Fitting a helical minibinder to a universal stress protein

A surface that mixes oily and charged groups asks two things of a binder. Nonpolar side chains need close-fitting cover, while any charge taken out of water needs a partner. This site on a universal stress protein from Bacillales is such a mixture, with a proline-rich loop, a nearby arginine, and a helix bearing both leucines and glutamates.

The target sequence is: MYNKILVAFDGSAASARALHHAAKLGKTVGTEKLTILHVNREIPMPEPALNIDLDQLLDEENQEILTPAIQFLSESNVNYEVHTFHGEPAHVIINYASEHHYDVIVMGSRGKGLIKEALLGSVSNKVAHSAHCPVLIVK

The starting minibinder, 63 residues long, meets it with two helices: GYSPDEEAELAYATAWLLRMTREKLEEAEVAGGDDAAELQDIAAAYERYARIYLKFLIRDLNQ

All structures and binding effects here are model predictions and should not be taken as experimental results. Edits always refer to the binder, and each round is compared with the parent sequence, the best design up to that point.

Round 1 makes E9Y, K55E and F56W, and the binder is predicted to bind about as before. On the first helix, Tyr9 gains a hydrogen bond to the backbone of target Pro46. On the second, Glu55 gives up the lysine's salt bridges to target Glu61 and Glu64, while Trp56 stays against target Leu57. Gains and losses may cancel, and the parent sequence stands.

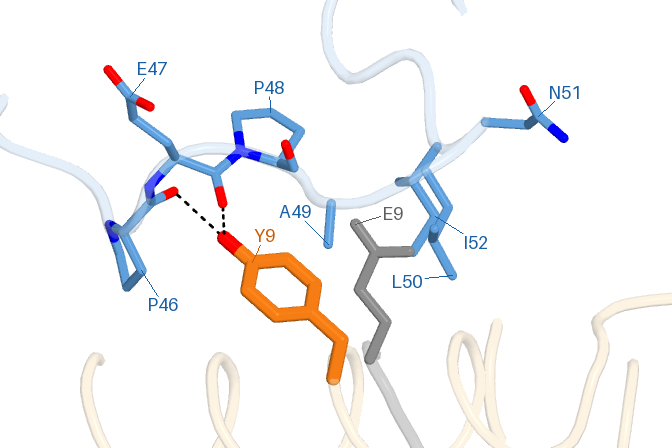
E9Y is shown beside target Pro46, Pro48 and Ile52, with the old side chain gray, the new one orange and target residues blue. In every panel, a dashed line is a polar contact in that particular model; the text counts only contacts that most of the models share.

In round 2, modeling suggests that with D5V and E6Y the binder roughly retains its affinity. Binder Asp5 only grazes target Leu50, and valine finds no lasting partner. Position 6 trades target Ile52 for Asn51. This end of the first helix appears permissive, and neither edit is kept.

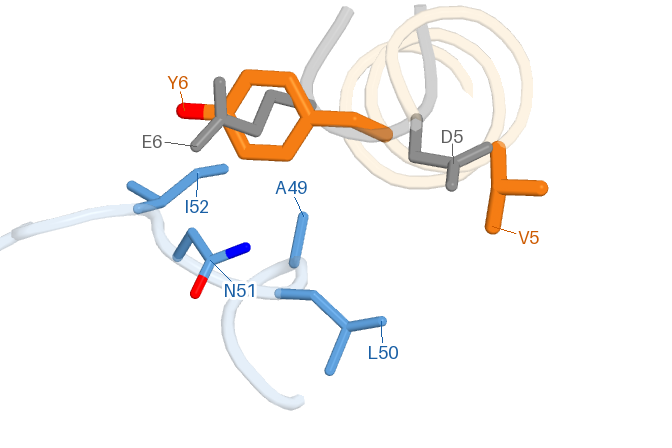
D5V and E6Y are shown with target Ala49, Leu50, Asn51 and Ile52.

The prediction for round 3, E9H with A45E, is a large loss. In the parent sequence, Glu9 rests on target Pro48 and Leu50, and Ala45 lies against target Arg41. The variant cannot be placed reliably on the target. Glutamate might seem a natural partner for arginine, but it may not fit where alanine does, and the histidine could also contribute.

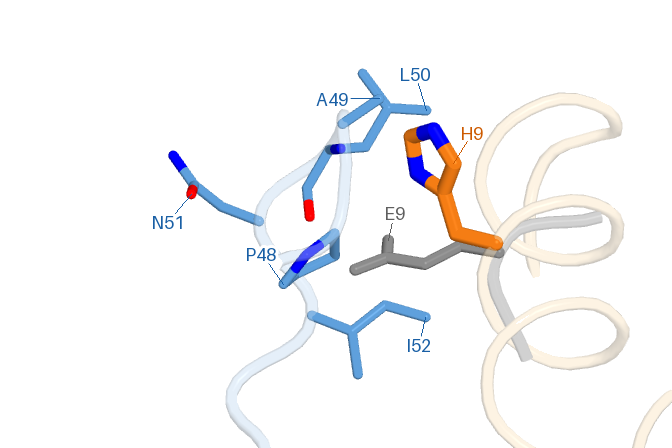
E9H is laid onto the parent sequence's pose near target Pro48, Ala49 and Leu50.

Round 4 brings E6Y and I42K, and the binder is expected to bind much less readily. Binder Glu6 normally touches target Ile52, and Ile42 just brushes target Arg41. No dependable pose emerges for the variant. Since Tyr6 is tolerated in round 2, suspicion falls on the new charge at position 42, though that edit is not tested alone.

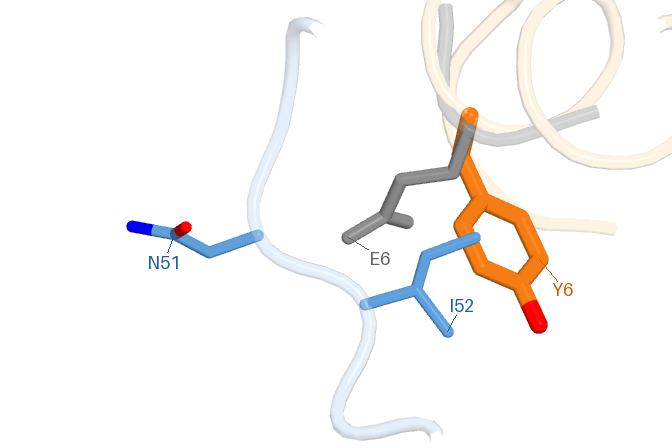
E6Y is overlaid on the parent sequence's pose beside target Asn51 and Ile52.

For round 5, modeling suggests that E9N, L25H and I52L leave affinity about level. Asn9 keeps only a faint touch on the target loop, and His25 loses the leucine's contact with target Leu114. Binder Leu52, however, reaches target Leu57 and Leu58 as well as Glu61. Broader packing there may offset the losses, and the parent sequence is unchanged.

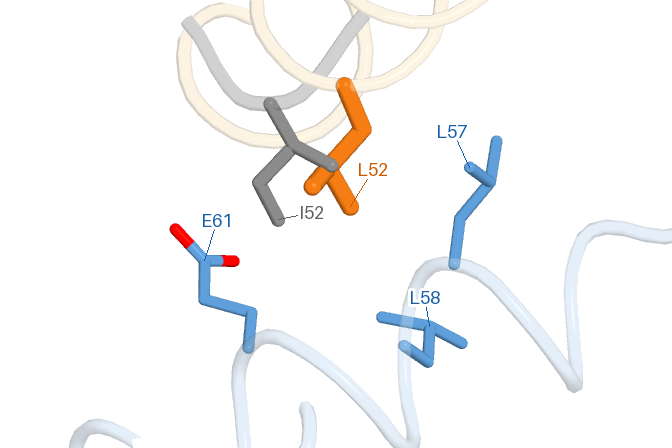
I52L is shown against target Leu57, Leu58 and Glu61.

The predicted result of round 6, D41W alone, is a loss. Binder Asp41 forms a salt bridge with target Arg41, which tryptophan cannot do, and the variant's placement is uncertain. That bridge also disappears in round 1 without a net penalty, so the bulk of the ring may matter as well as the missing charge.

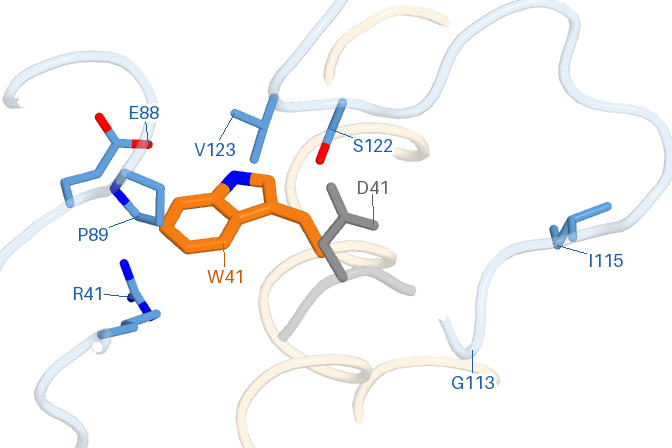
D41W is shown among target Arg41, Glu88, Ile115 and Ser122.

With R48S and Y49M in round 7, the binder is predicted to bind far less readily. Binder Arg48 hydrogen bonds to target Asn40 and Asn62. Binder Tyr49 bonds to the backbone of target Arg41 while nestling among Ile43, Met45 and Leu58. The variant has no trustworthy pose, plausibly because the smaller replacements leave the middle of the interface underfilled.

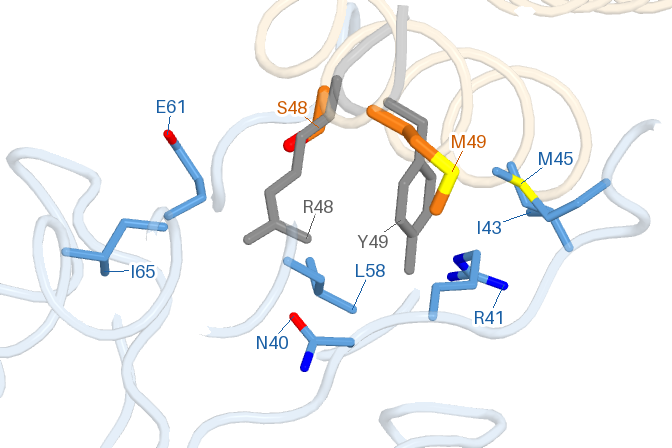
R48S and Y49M are laid onto the parent sequence's pose near target Asn40, Arg41, Ile43 and Leu58.

In round 8, modeling suggests that Y49L by itself costs affinity. Leucine is still hydrophobic, but it is shorter than tyrosine and has no hydroxyl to offer the backbone of target Arg41. The new contacts cannot be read with confidence, yet the result implies that an oily side chain alone is not enough here.

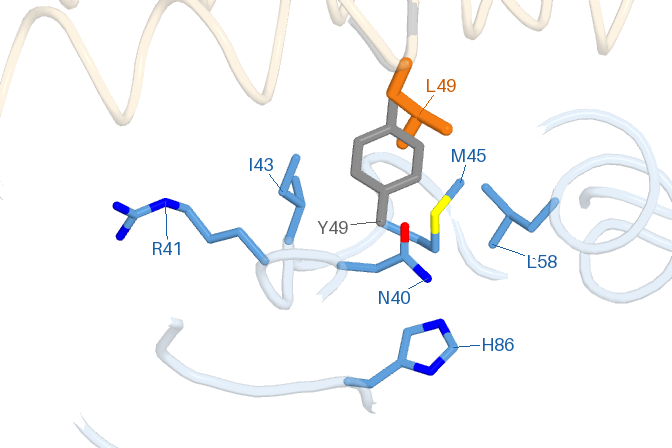
Y49L is shown with target Arg41, Ile43, Met45 and Leu58.

The prediction for A44F in round 9 is essentially no change. Binder Ala44 lies against target Gly113 and Leu114, whereas phenylalanine contacts only Gly113. The larger side chain apparently finds no additional surface to cover, and alanine stays.

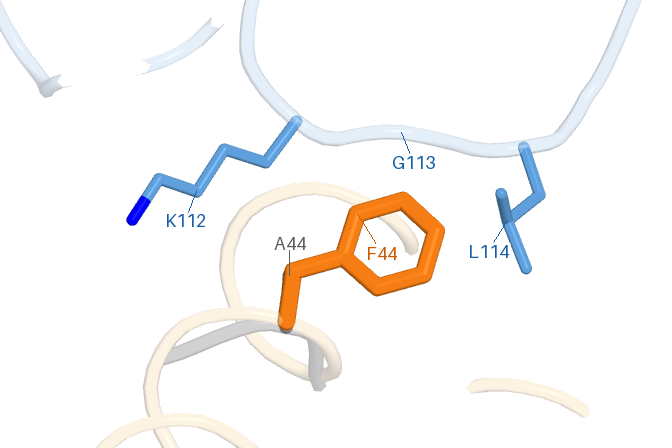
A44F is shown beside target Lys112, Gly113 and Leu114.

Round 10 combines D41W with Y49T, and the binder is expected to bind much more weakly. These edits remove the side chains that engage both the charge and the backbone of target Arg41, and no convincing pose remains. The drop exceeds that of D41W alone, suggesting that threonine, too, is a poor substitute for Tyr49.

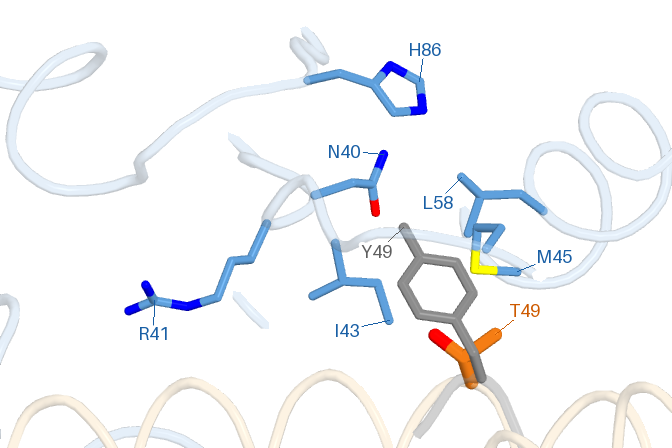
Y49T is overlaid on the parent sequence's pose among target Arg41, Ile43, Met45 and Leu58.

In round 11, modeling suggests that A13L brings a large gain in affinity. Binder Ala13, on the first helix, scarcely reaches target Pro46, but leucine covers both Pro46 and Pro48. Proline rings offer nonpolar faces, and the longer side chain probably fills the gap above them. Nearby, binder Glu9 gains hydrogen bonds to the backbone of target Ala49 and Leu50, although binder Trp16 and Tyr53 each shed some packing. This variant becomes the parent sequence.

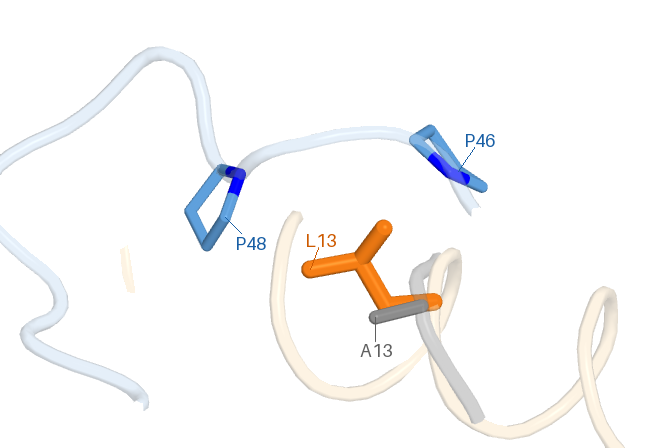
A13L is shown with target Pro46 and Pro48.

The computed outcome of round 12, with E9R, L13K and D41S, is a large loss. Lys13 hydrogen bonds to the backbone of target Pro46 and Pro48 instead of covering their rings. Arg9 keeps a bond to target Ala49 but loses its packing, and Ser41 reduces the salt bridge with target Arg41 to a hydrogen bond. Polar contacts seem unable to repay what is given up, though no single edit can be blamed.

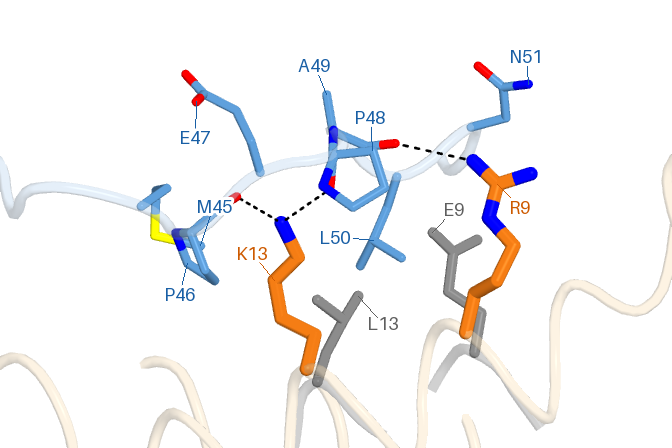
E9R and L13K are shown along the target loop from Met45 to Asn51.

Round 13 introduces L17N and R48F, and the binder is predicted to bind more readily. Phe48 exchanges arginine's hydrogen bonds for packing against target Leu58, Glu61 and Ile65, and binder Ile52 now reaches target Leu58 too. Asn17 largely lets go of target Met45. Covering the nonpolar face of the target helix is the likelier explanation, but the edits are not separated. Both enter the parent sequence.

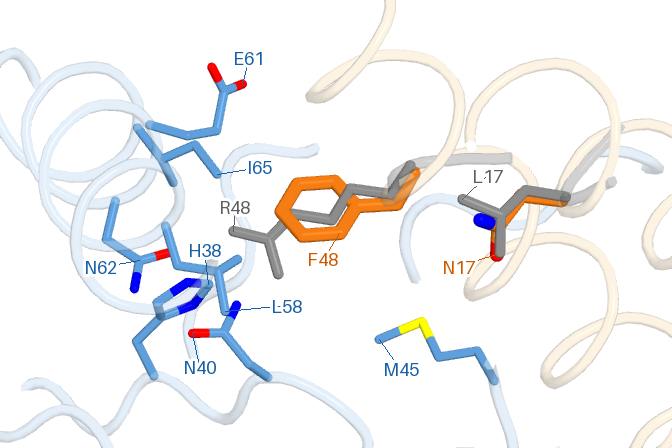
R48F and L17N are shown with target Met45, Leu58, Glu61 and Ile65.

For round 14, modeling suggests that Y53R sharply lowers affinity. Binder Tyr53 lies across target Leu54 and Leu57, while arginine holds only Leu54. The first helix also suffers, with binder Leu13 losing target Pro48 and binder Glu9 losing target Ile52. A flexible, charged side chain probably suits this oily patch poorly, so tyrosine stays.

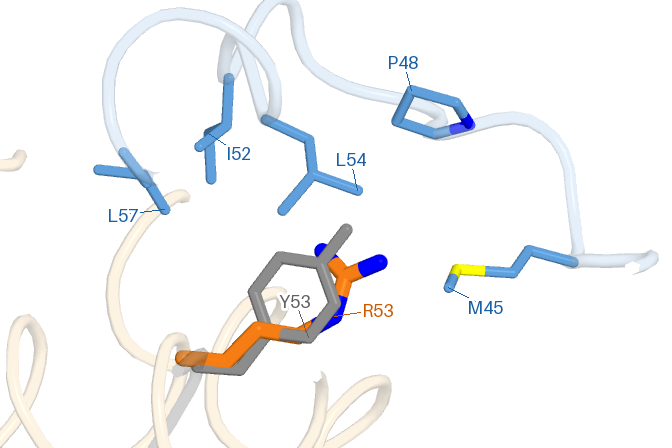
Y53R is shown among target Pro48, Ile52, Leu54 and Leu57.

The prediction for R59L in round 15 is little or no change. Binder Arg59, near the end of the second helix, pairs with target Glu60, and leucine makes no steady contact. The bridge may be worth little because water competes for both charges. The edit is not carried forward.

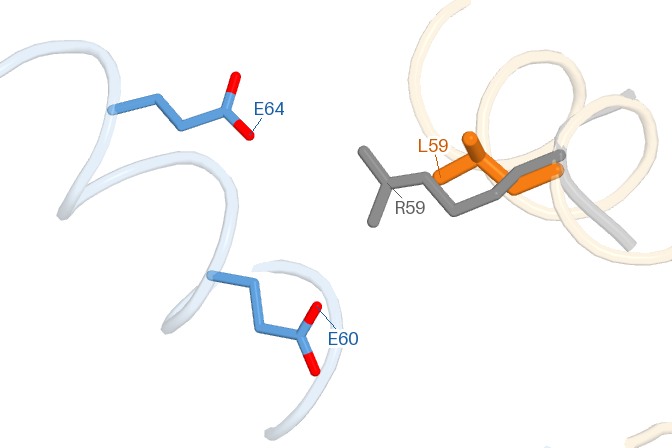
R59L is shown near target Glu60 and Glu64.

Given I42D and K55L in round 16, the binder is expected to bind far less readily. Asp42 gains a salt bridge to target Arg41, while Leu55 loses those to target Glu61 and Glu64. The contacts do not fully explain the drop, since round 1 also sacrifices the Lys55 bridges. Together with round 4, it hints that position 42 tolerates neither charge well.

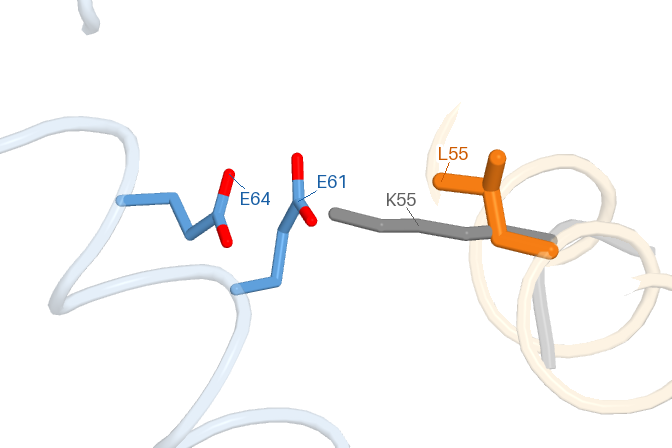
K55L is shown beside target Glu61 and Glu64.

In round 17, modeling suggests that D5E, E38L and F56A together raise affinity. Leu38 gives up a hydrogen bond to target Ser122 and a salt bridge to Lys126, but also removes a negative charge near target Glu88. Ala56 still touches target Leu57, Glu5 remains marginal, and binder Arg51 gains a bridge to target Glu61 while nearing the like-charged Lys112. Relief of repulsion at position 38 may help, but the contacts leave the cause open. All three edits join the parent sequence.

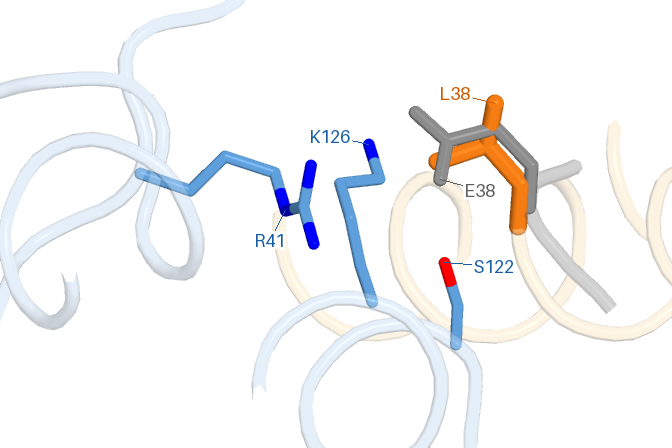
E38L is shown with target Arg41, Ser122 and Lys126.

The computed result of round 18, with E5D, Q40L and F48D, is a large loss. Binder positions 5 and 40 only skim the target, whereas Phe48 covers target Leu58, Glu61 and Ile65. The variant cannot be positioned with confidence. Aspartate at 48 is the main suspect, as it would strip away that cover and put an acid beside target Glu61.

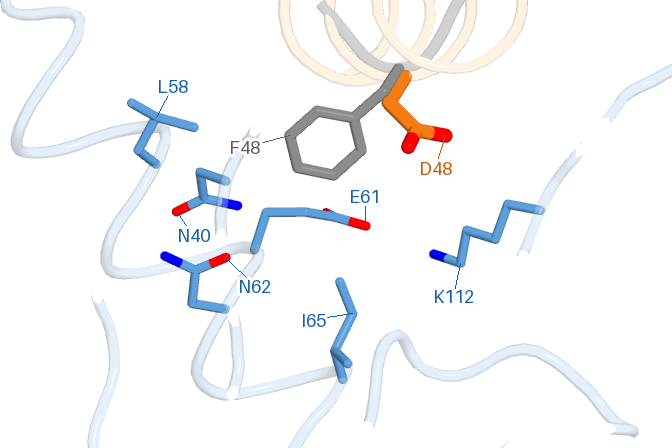
F48D is laid onto the parent sequence's pose near target Leu58, Glu61 and Ile65.

Round 19 makes R51P and I52T, and the binder is predicted to bind much less readily. Binder Arg51 pairs with target Glu61, and binder Ile52 lies on target Leu57, Leu58 and Glu61. The variant yields no reliable pose. Proline lacks the backbone hydrogen that a helix needs, and threonine offers the leucines less nonpolar surface, so either could be responsible. Neither is kept.

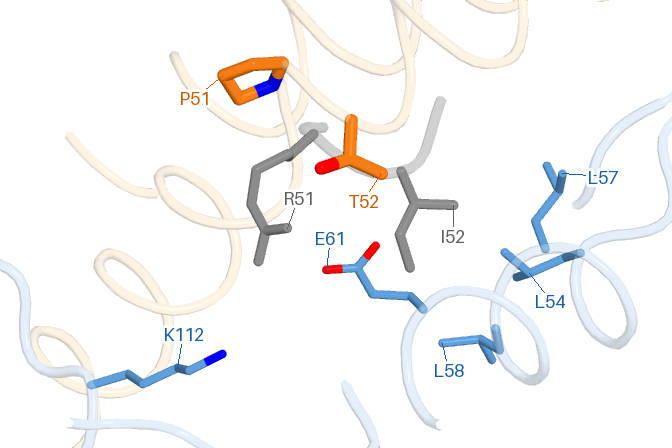
R51P and I52T are overlaid on the parent sequence's pose beside target Leu57, Leu58 and Glu61.

The best design overall is the round 17 variant, which carries D5E, A13L, L17N, E38L, R48F and F56A. It is predicted to bind far better than the start, with a confidently modeled interface.

Its sequence is: GYSPEEEAELAYLTAWNLRMTREKLEEAEVAGGDDAALLQDIAAAYEFYARIYLKALIRDLNQ

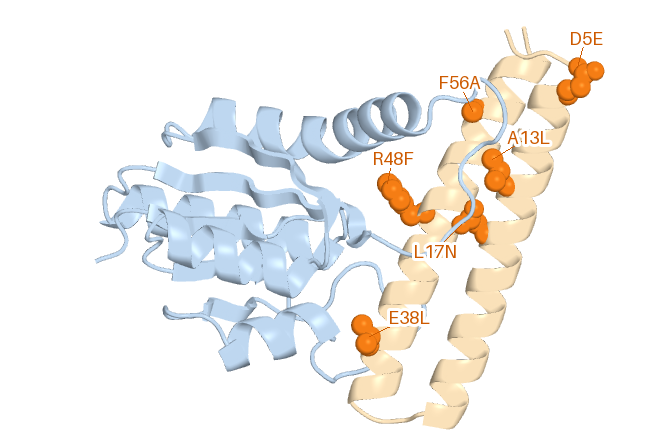
The whole final complex is shown with the target pale blue, the binder pale orange and side chains that differ from the start as orange spheres.

The predictions favor a binder that covers both the target's proline-rich loop and the nonpolar face of its neighboring helix. On the binder's first helix, the clearest preference is leucine at 13, long enough to lie on target Pro46 and Pro48, with Glu9 and Trp16 holding the loop on either side. On the second, they favor Tyr49, which combines ring packing with a backbone hydrogen bond, and Tyr53 over target Leu54 and Leu57. Phenylalanine at 48 and isoleucine or leucine at 52 extend that cover, though their support comes from combined edits.

Around target Arg41, the predictions favor keeping binder Asp41 and, more tentatively, a small residue at 45 and an uncharged one at 42. Binder positions 5, 6, 44, 56 and 59 look more forgiving. The changes to avoid are shrinking Tyr49, adding bulk at 41, placing charge at 53 and, less certainly, putting lysine at 13, an acid at 48 or proline inside the second helix. At this site, well-fitted nonpolar contact is a better guide to predicted affinity than an extra salt bridge.